User: A methionine in a loop of Photosystem reaction center subunit H touches several residues of an 85-residue minibinder. What does the site around it want from a binder?

Target: MPSIYAKGLTGKKVVATDGTEVGKLESVIADMRTGELINILIKPDISFDTSGLDMEGDFIRIPFVAVKAAKDVVTIDMNKLRYDTRDLASIEV

Starting binder: GLETIEVESEEELEEALEEALEELEEIYENADEDTPSFAFRIVYDDTVYLLRYDAKLDVILYGTYSVDSSFVVLGKVDPDTLEIN

In silico complex, binder last:
Amino acid sequence: MPSIYAKGLTGKKVVATDGTEVGKLESVIADMRTGELINILIKPDISFDTSGLDMEGDFIRIPFVAVKAAKDVVTIDMNKLRYDTRDLASIEV
Amino acid sequence: GLETIEVESEEELEEALEEALEELEEIYENADEDTPSFAFRIVYDDTVYLLRYDAKLDVILYGTYSVDSSFVVLGKVDPDTLEIN
Repeated sequence: MPSIYAKGLTGKKVVATDGTEVGKLESVIADMRTGELINILIKPDISFDTSGLDMEGDFIRIPFVAVKAAKDVVTIDMNKLRYDTRDLASIEV
Repeated sequence: GLETIEVESEEELEEALEEALEELEEIYENADEDTPSFAFRIVYDDTVYLLRYDAKLDVILYGTYSVDSSFVVLGKVDPDTLEIN
């Protein structure tokens, strides 16, 4: 049986574009037909506030389109990914 | 890029997976900012094996799903269970 192998994934640090440390890259979700990545899952740092973010269990689920760069660290644009209670009140009208 | 490979035996599957992984490891080791993402989609007996170098994440990823699935979770390999030929 073939082995499952992921090279380069372990422990990649994830930061937001504003410099905030988010956590570590845990896994990715891909479209099986095209091989394109749809989401990443991030293990958040203990101190990171996950309020308003999509969660899969204990992991933050981020659309792959939000990933900006990833050579040394994975950088994500989180500006439109949080639901804020103040922002939700604005949307309701 | 994507290359789809259909194989008809477990022996061909193992060969295709090893060759795909070797190609992706070479891409990973030589990657720069201009290196594009590339994936192998290997199909055997209603199972899809997806291997991908992703340029944004700069990683090699793999996962397997039945052909009935729309997407696959690609993830970390536990180092204690990793088998390398």

Model: Every structure and binding outcome here is computed, not measured. The binder's fifth strand and adjoining loop pair with the target backbone at Val28, Ala30 and that methionine, Met32. Binder Leu57 and Leu61 cover a hydrophobic patch that includes target Leu37 and Phe64. Each variant is compared with the parent sequence, meaning the best design so far.

User: Binder Val59, in strand 4, rests against target Gly8, Leu9 and Lys12. After Val59→Asp, does binding go down?

Model: No, predicted binding stays level. Aspartate only grazes target Leu9 and Lys12, and binder Ile60 loses its backbone bond to target Lys7, suggesting these contacts are dispensable here. Valine stays.

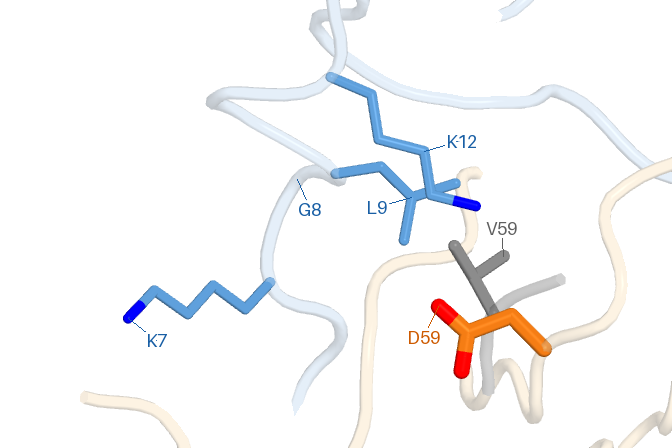
Val59→Asp, with the old side chain gray, the new one orange, and target Lys7, Gly8, Leu9 and Lys12 blue. Each close-up shows one of several predicted models, with close polar atoms joined by dashes; some don't hold up in repeat predictions, and the text doesn't count them.

User: Binder Arg52 and Ile60 hydrogen-bond to target Gly35 and Lys7, respectively, while binder Leu57 touches target Leu25, Leu37, Phe64 and Val74. Do Arg52→Ser, Leu57→Ile and Ile60→Asp together compromise recognition?

Model: Yes, predicted recognition is severely compromised. No reliable bound arrangement emerges, and no single substitution can be blamed.

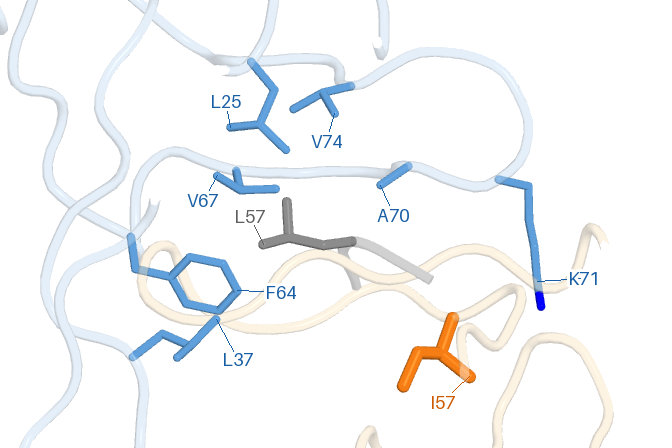
Leu57→Ile overlaid on the parent's pose, near target Leu25, Leu37, Phe64 and Val74.

User: Binder Tyr65, in strand 4, lies against target Met32. Should I prioritize Tyr65→Val?

Model: Yes, predicted binding rises, and this becomes the parent sequence. Valine still touches target Met32, and binder Leu57 gains a backbone hydrogen bond to target Lys12, though some packing elsewhere disappears. A compact, strand-favoring side chain may seat the sheet better.

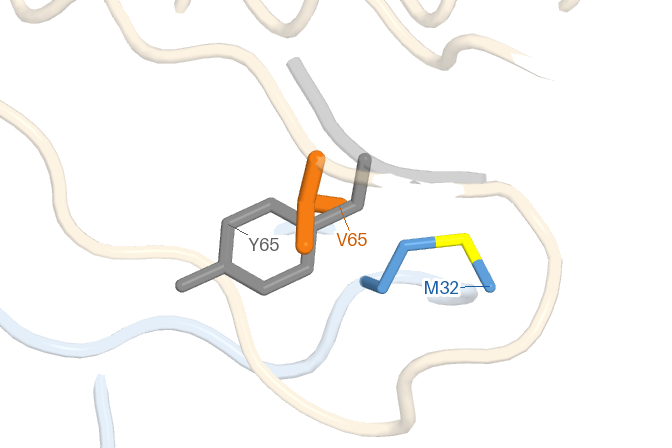
Tyr65→Val beside target Met32.

User: Binder Asp54, in strand 3, touches target Leu37. What would you anticipate from Asp54→Phe?

Model: A steep decline in predicted binding, with no dependable placement on the target. The ring may be too bulky, or aspartate may be needed to shape the following turn.

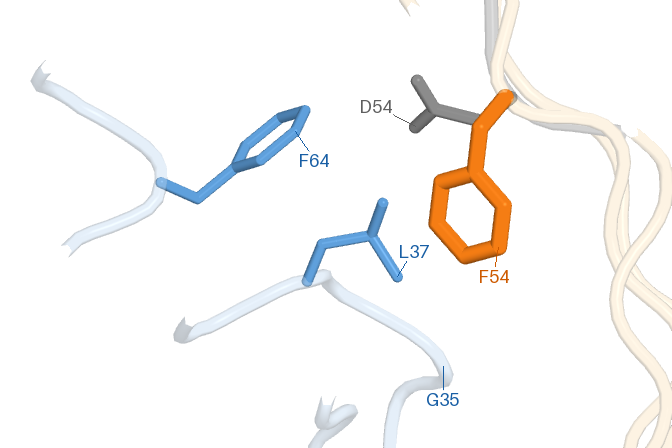
Asp54→Phe overlaid on the parent's pose, near target Gly35, Leu37 and Phe64.

User: Binder Val67 grazes target Met32, binder Ser70 pairs with its backbone, and binder Phe71 touches target Ile29 and Ile38. Say what Val67→Ile, Ser70→Ile and Phe71→Pro together do to the interaction.

Model: They loosen the modelled interaction. The binder shifts, position 70 loses its backbone bond, and Pro71 only skims the target. Proline may distort the pairing strand, but its effect isn't isolated.

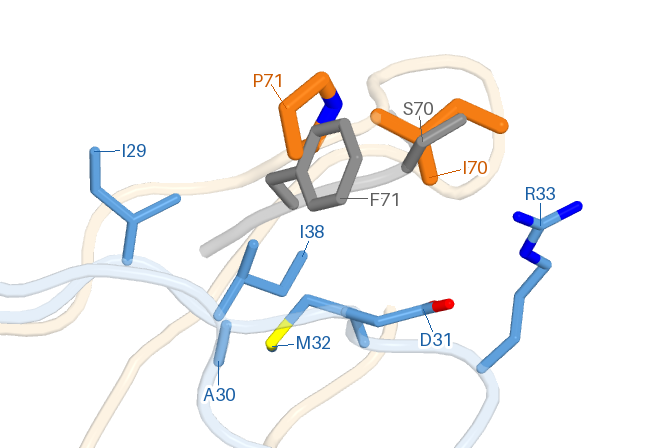
Phe71→Pro and Ser70→Ile near target Ile29, Met32, Arg33 and Ile38.

User: Binder Leu61, in strand 4, meets target Leu9, Val28 and Leu37. Classify binding after Leu61→Ile as increased, decreased or unchanged.

Model: Decreased, in the prediction. Isoleucine reaches the same residues, but binder Leu57 loses its bond to target Lys12 amid other rearrangements. Branching nearer the backbone may fit this patch less well.

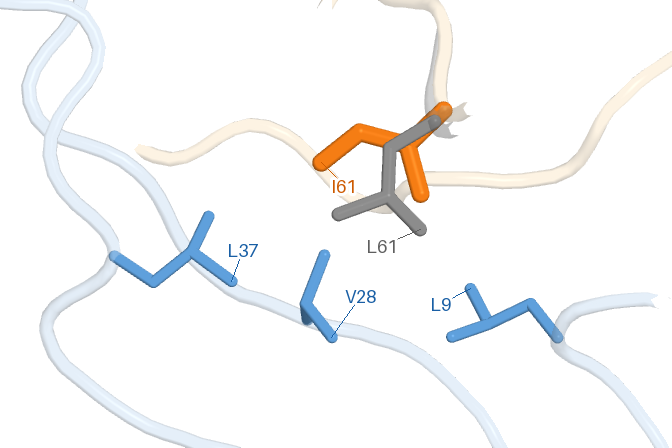
Leu61→Ile among target Leu9, Val28 and Leu37.

User: Binder Val72, in strand 5, pairs with and leans on target Ala30. Does binding drop after Val72→Ile?

Model: No, it is predicted to stay level. Isoleucine keeps the backbone bond and also reaches target Met32, without evident benefit, so valine stays.

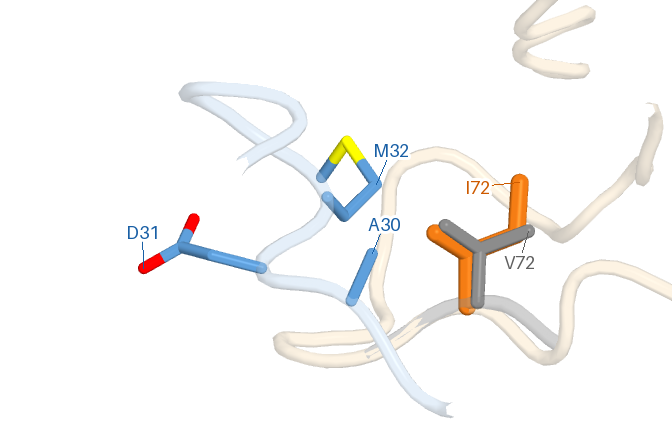
Val72→Ile beside target Ala30, Asp31 and Met32.

User: Binder Leu57, in a loop, now touches target Phe64 and bonds through its backbone to target Lys12. Does Leu57→Gln compromise recognition?

Model: Yes, predicted recognition suffers greatly, and the binder's position becomes uncertain. Glutamine is similar in size, so the likely problem is placing a polar amide against a hydrophobic surface.

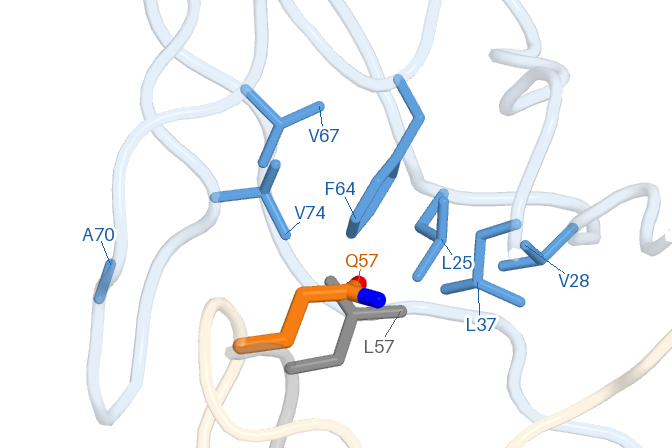
Leu57→Gln near target Leu25, Leu37, Phe64 and Val74.

User: Binder Leu82, in a loop, brushes target Tyr5. Should I prioritize Leu82→Val?

Model: There is no particular reason to; expected binding is unchanged. Valine brushes target Ser3 instead, exchanging one marginal contact for another.

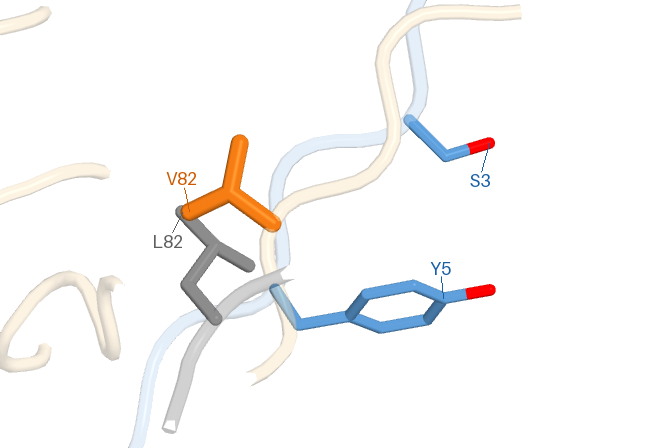
Leu82→Val near target Ser3 and Tyr5.

User: Back at binder Val72, against target Ala30, what would you anticipate from Val72→Ala?

Model: Essentially no change in predicted binding. Alanine touches target Met32 and preserves the backbone bond to target Ala30. With alanine, valine and isoleucine faring alike, strand pairing probably matters more than side-chain size.

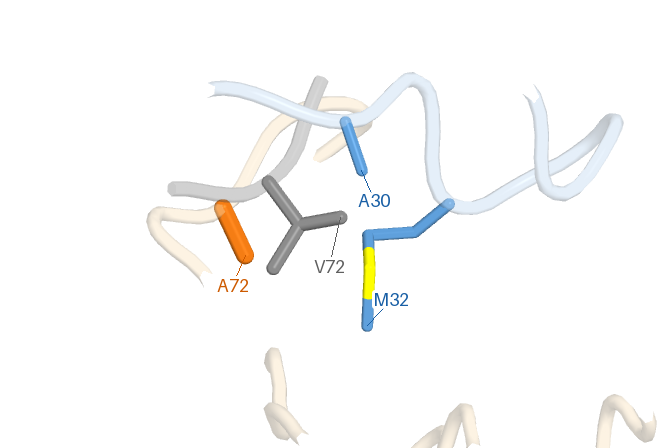
Val72→Ala beside target Ala30 and Met32.

User: Binder Glu14 grazes target Pro2, binder Leu57 touches target Phe64, and binder Leu74 pairs with target Val28. Say what Glu14→Met, Leu57→Arg and Leu74→Phe do together.

Model: They greatly loosen the predicted interaction, leaving no trustworthy pose. A charge at position 57 could explain this, given the glutamine result, though the other substitutions may contribute.

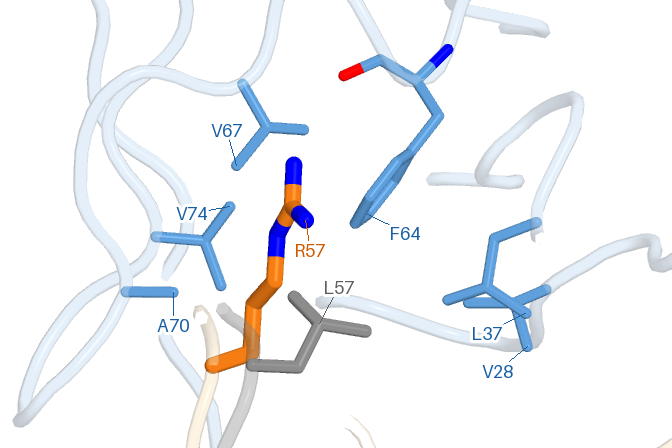
Leu57→Arg overlaid on the parent's pose, near target Leu37, Phe64 and Val74.

User: Binder Ser70, in a loop, pairs with the backbone of target Met32. How would you classify binding after Ser70→Pro?

Model: Unchanged, as modelled. The hydrogen bond survives, presumably because it uses the binder's carbonyl oxygen, which proline retains.

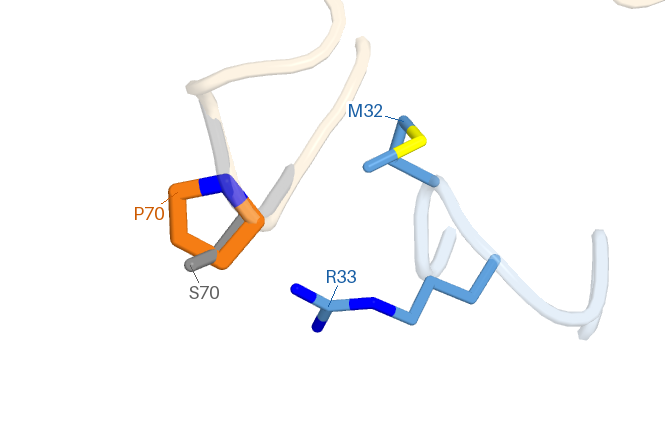
Ser70→Pro beside target Met32 and Arg33.

User: Binder Leu50, in strand 3, sits against target Gly35. After Leu50→Phe, does binding go down?

Model: No, computed binding holds level. The ring also reaches target Ala30 and Met32, but binder Arg41 and Arg52 lose some packing, perhaps cancelling the gain. Leucine stays.

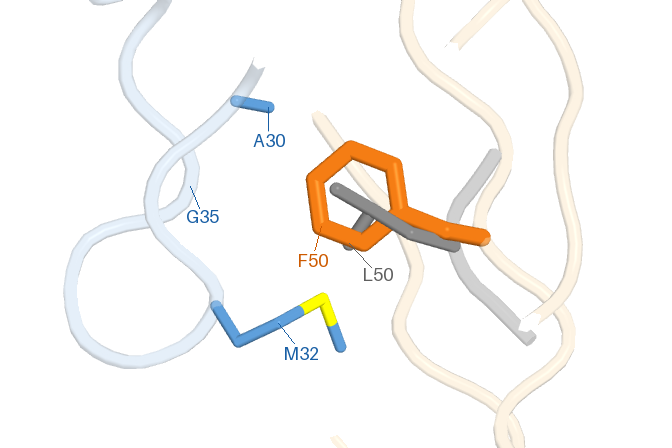
Leu50→Phe near target Ala30, Met32 and Gly35.

User: Binder Arg52, in strand 3, bonds to the backbone of target Gly35, touches target Leu37 and forms a salt bridge with target Glu36. Does Arg52→Lys compromise recognition?

Model: No, predicted recognition is unaffected. Lysine keeps the hydrogen bond and the leucine contact without the salt bridge, suggesting the bridge adds little. The parent sequence still carries only Tyr65→Val.

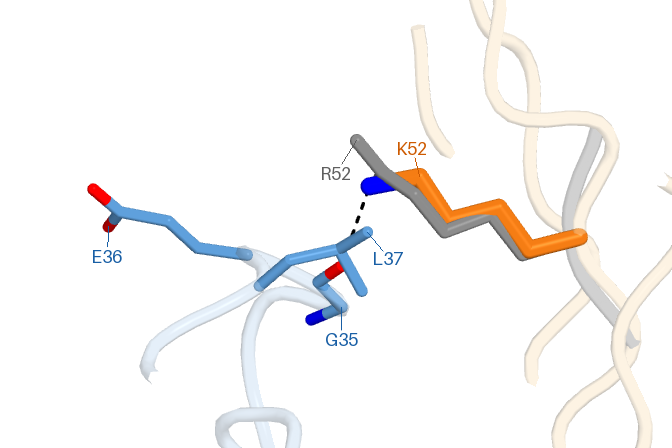
Arg52→Lys beside target Gly35, Glu36 and Leu37.

User: Binder Leu21 has no consistent target contact, binder Leu57 meets target Phe64, and binder Phe71 meets target Ile29 and Ile38. Should I prioritize combining Leu21→Gln, Leu57→Asp and Phe71→Tyr?

Model: No, predicted binding falls sharply. Binder Gln21 reaches target Ile4 and binder Tyr71 keeps the ring's contacts, but binder Asp57 loses target Phe64. Lost hydrophobic packing at position 57 is again a plausible cause, though not isolated here.

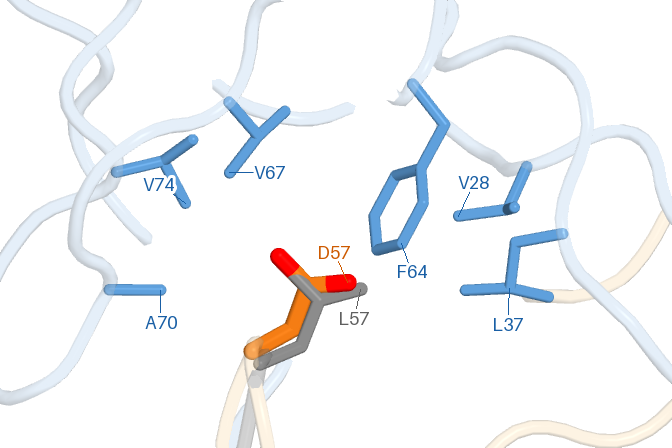
Leu57→Asp near target Leu37, Phe64 and Val74.

User: Binder Glu3 makes no lasting target contact. In strand 5, binder Phe71 touches target Ile29 and Ile38, while binder Lys76 pairs with target Lys7 and touches target Leu9. What would you anticipate from Glu3→Ile, Phe71→Leu and Lys76→Pro together?

Model: An improvement in predicted binding, so all three enter the parent sequence. Binder Leu71 keeps target Ile29, and binder Pro76 skims the surface around target Leu9 and Glu26. Contacts appear elsewhere with target Met1, Ile4 and Lys12. The binder may settle better against the target's N-terminal stretch, but no substitution can take individual credit.

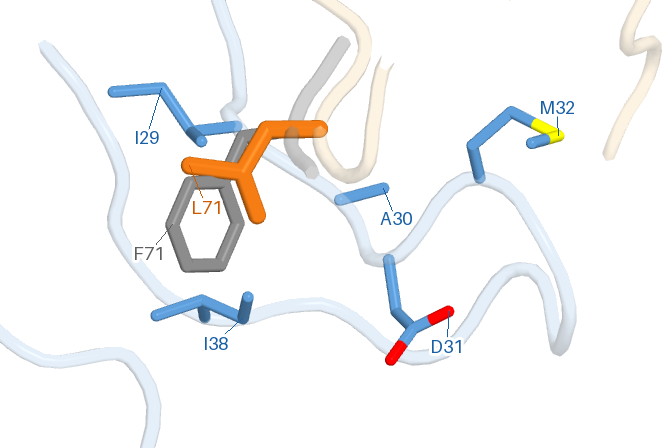
Phe71→Leu near target Ile29, Asp31 and Ile38.

User: Binder Ser66, in strand 4, has no persistent contact with the target. Say what Ser66→Pro does to the interaction.

Model: It loosens the predicted interaction. The contacts don't explain why, since proline also stays clear of the target. Removing a backbone amide hydrogen may disturb the binder's own sheet.

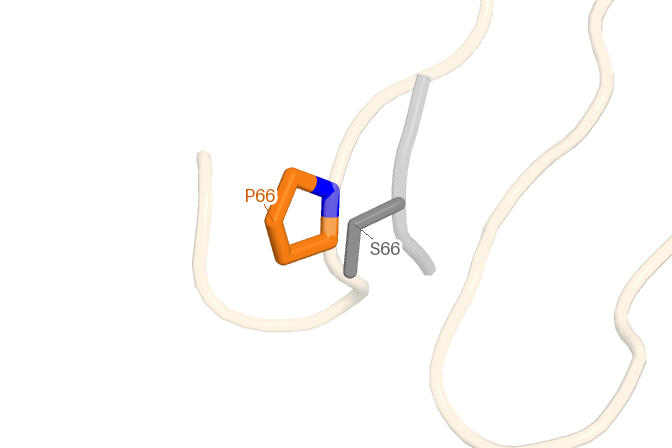
Ser66→Pro, with no target residue near enough to draw.

User: Binder Gly75, in strand 5, lightly touches target Glu26. Is binding increased, decreased or unchanged with Gly75→Asn?

Model: Increased, by prediction, and asparagine joins the parent sequence. It only grazes target Glu26 and Ser27, but binder Leu74 gains packing against target Val28, while binder Asp78 pairs with target Lys7 and touches target Leu9. Replacing flexible glycine may steady this segment and position its neighbors.

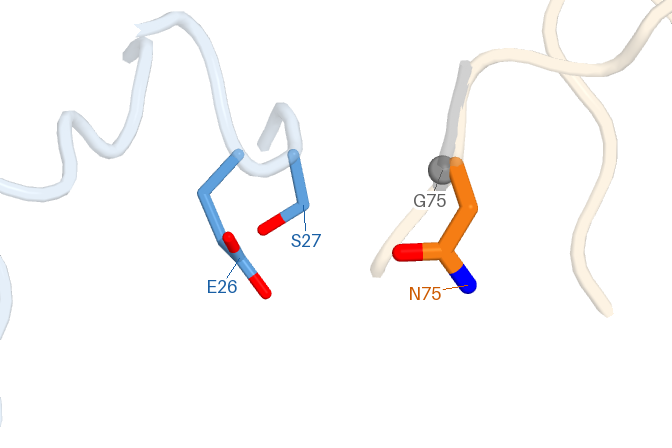
Gly75→Asn beside target Glu26 and Ser27.

User: Binder Ser70 still pairs with target Met32. Does binding fall after Ser70→Lys?

Model: No, modelled binding stays level, and serine remains. Lysine preserves the backbone bond, as proline does, suggesting the side chain matters little.

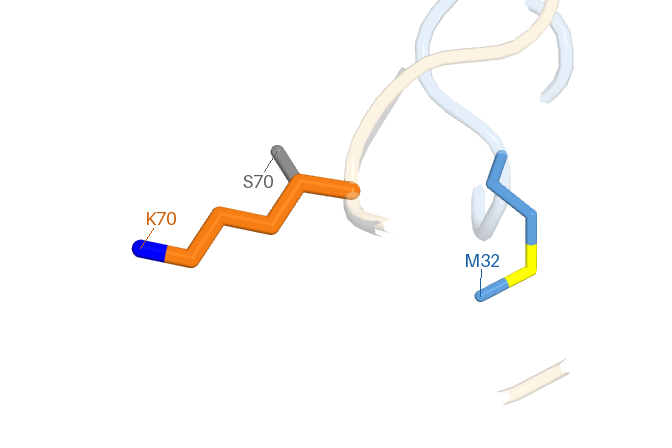
Ser70→Lys beside target Met32.

User: Which design comes out best?

Model: The one carrying Glu3→Ile, Tyr65→Val, Phe71→Leu, Gly75→Asn and Lys76→Pro. It is predicted to bind far better than the start, with a confidently modelled interface.

Final binder: GLITIEVESEEELEEALEEALEELEEIYENADEDTPSFAFRIVYDDTVYLLRYDAKLDVILYGTVSVDSSLVVLNPVDPDTLEIN

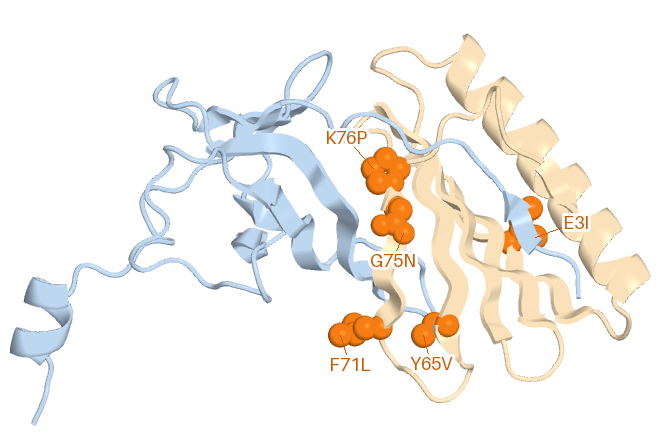
The final complex, with the target pale blue, the binder pale orange, and side chains differing from the start as orange spheres.

User: So what does this target want from a binder?

Model: The predictions favor backbone pairing along two stretches. Binder positions 70, 72 and 74 pair with target Met32, Ala30 and Val28, while binder positions 78, 83 and 85 pair with target Lys7, Tyr5 and Ser3. Side chains can vary at 70 and 72 while those bonds persist.

For hydrophobic packing, they favor leucine at binder position 57 against target Phe64, leucine at 61 against target Val28 and Leu37, and valine over tyrosine at 65 against target Met32. Either arginine or lysine at binder position 52 supplies the hydrogen bond to target Gly35. In the binder's fifth strand, asparagine is preferred to glycine at 75, while Leu71 and Pro76 are supported only in combination with Ile3.

They disfavor polar or charged residues at binder position 57, phenylalanine at 54, isoleucine at 61, and proline at 66 and possibly 71. Extra bulk at 50 or 72 reaches more of the target but brings no predicted gain.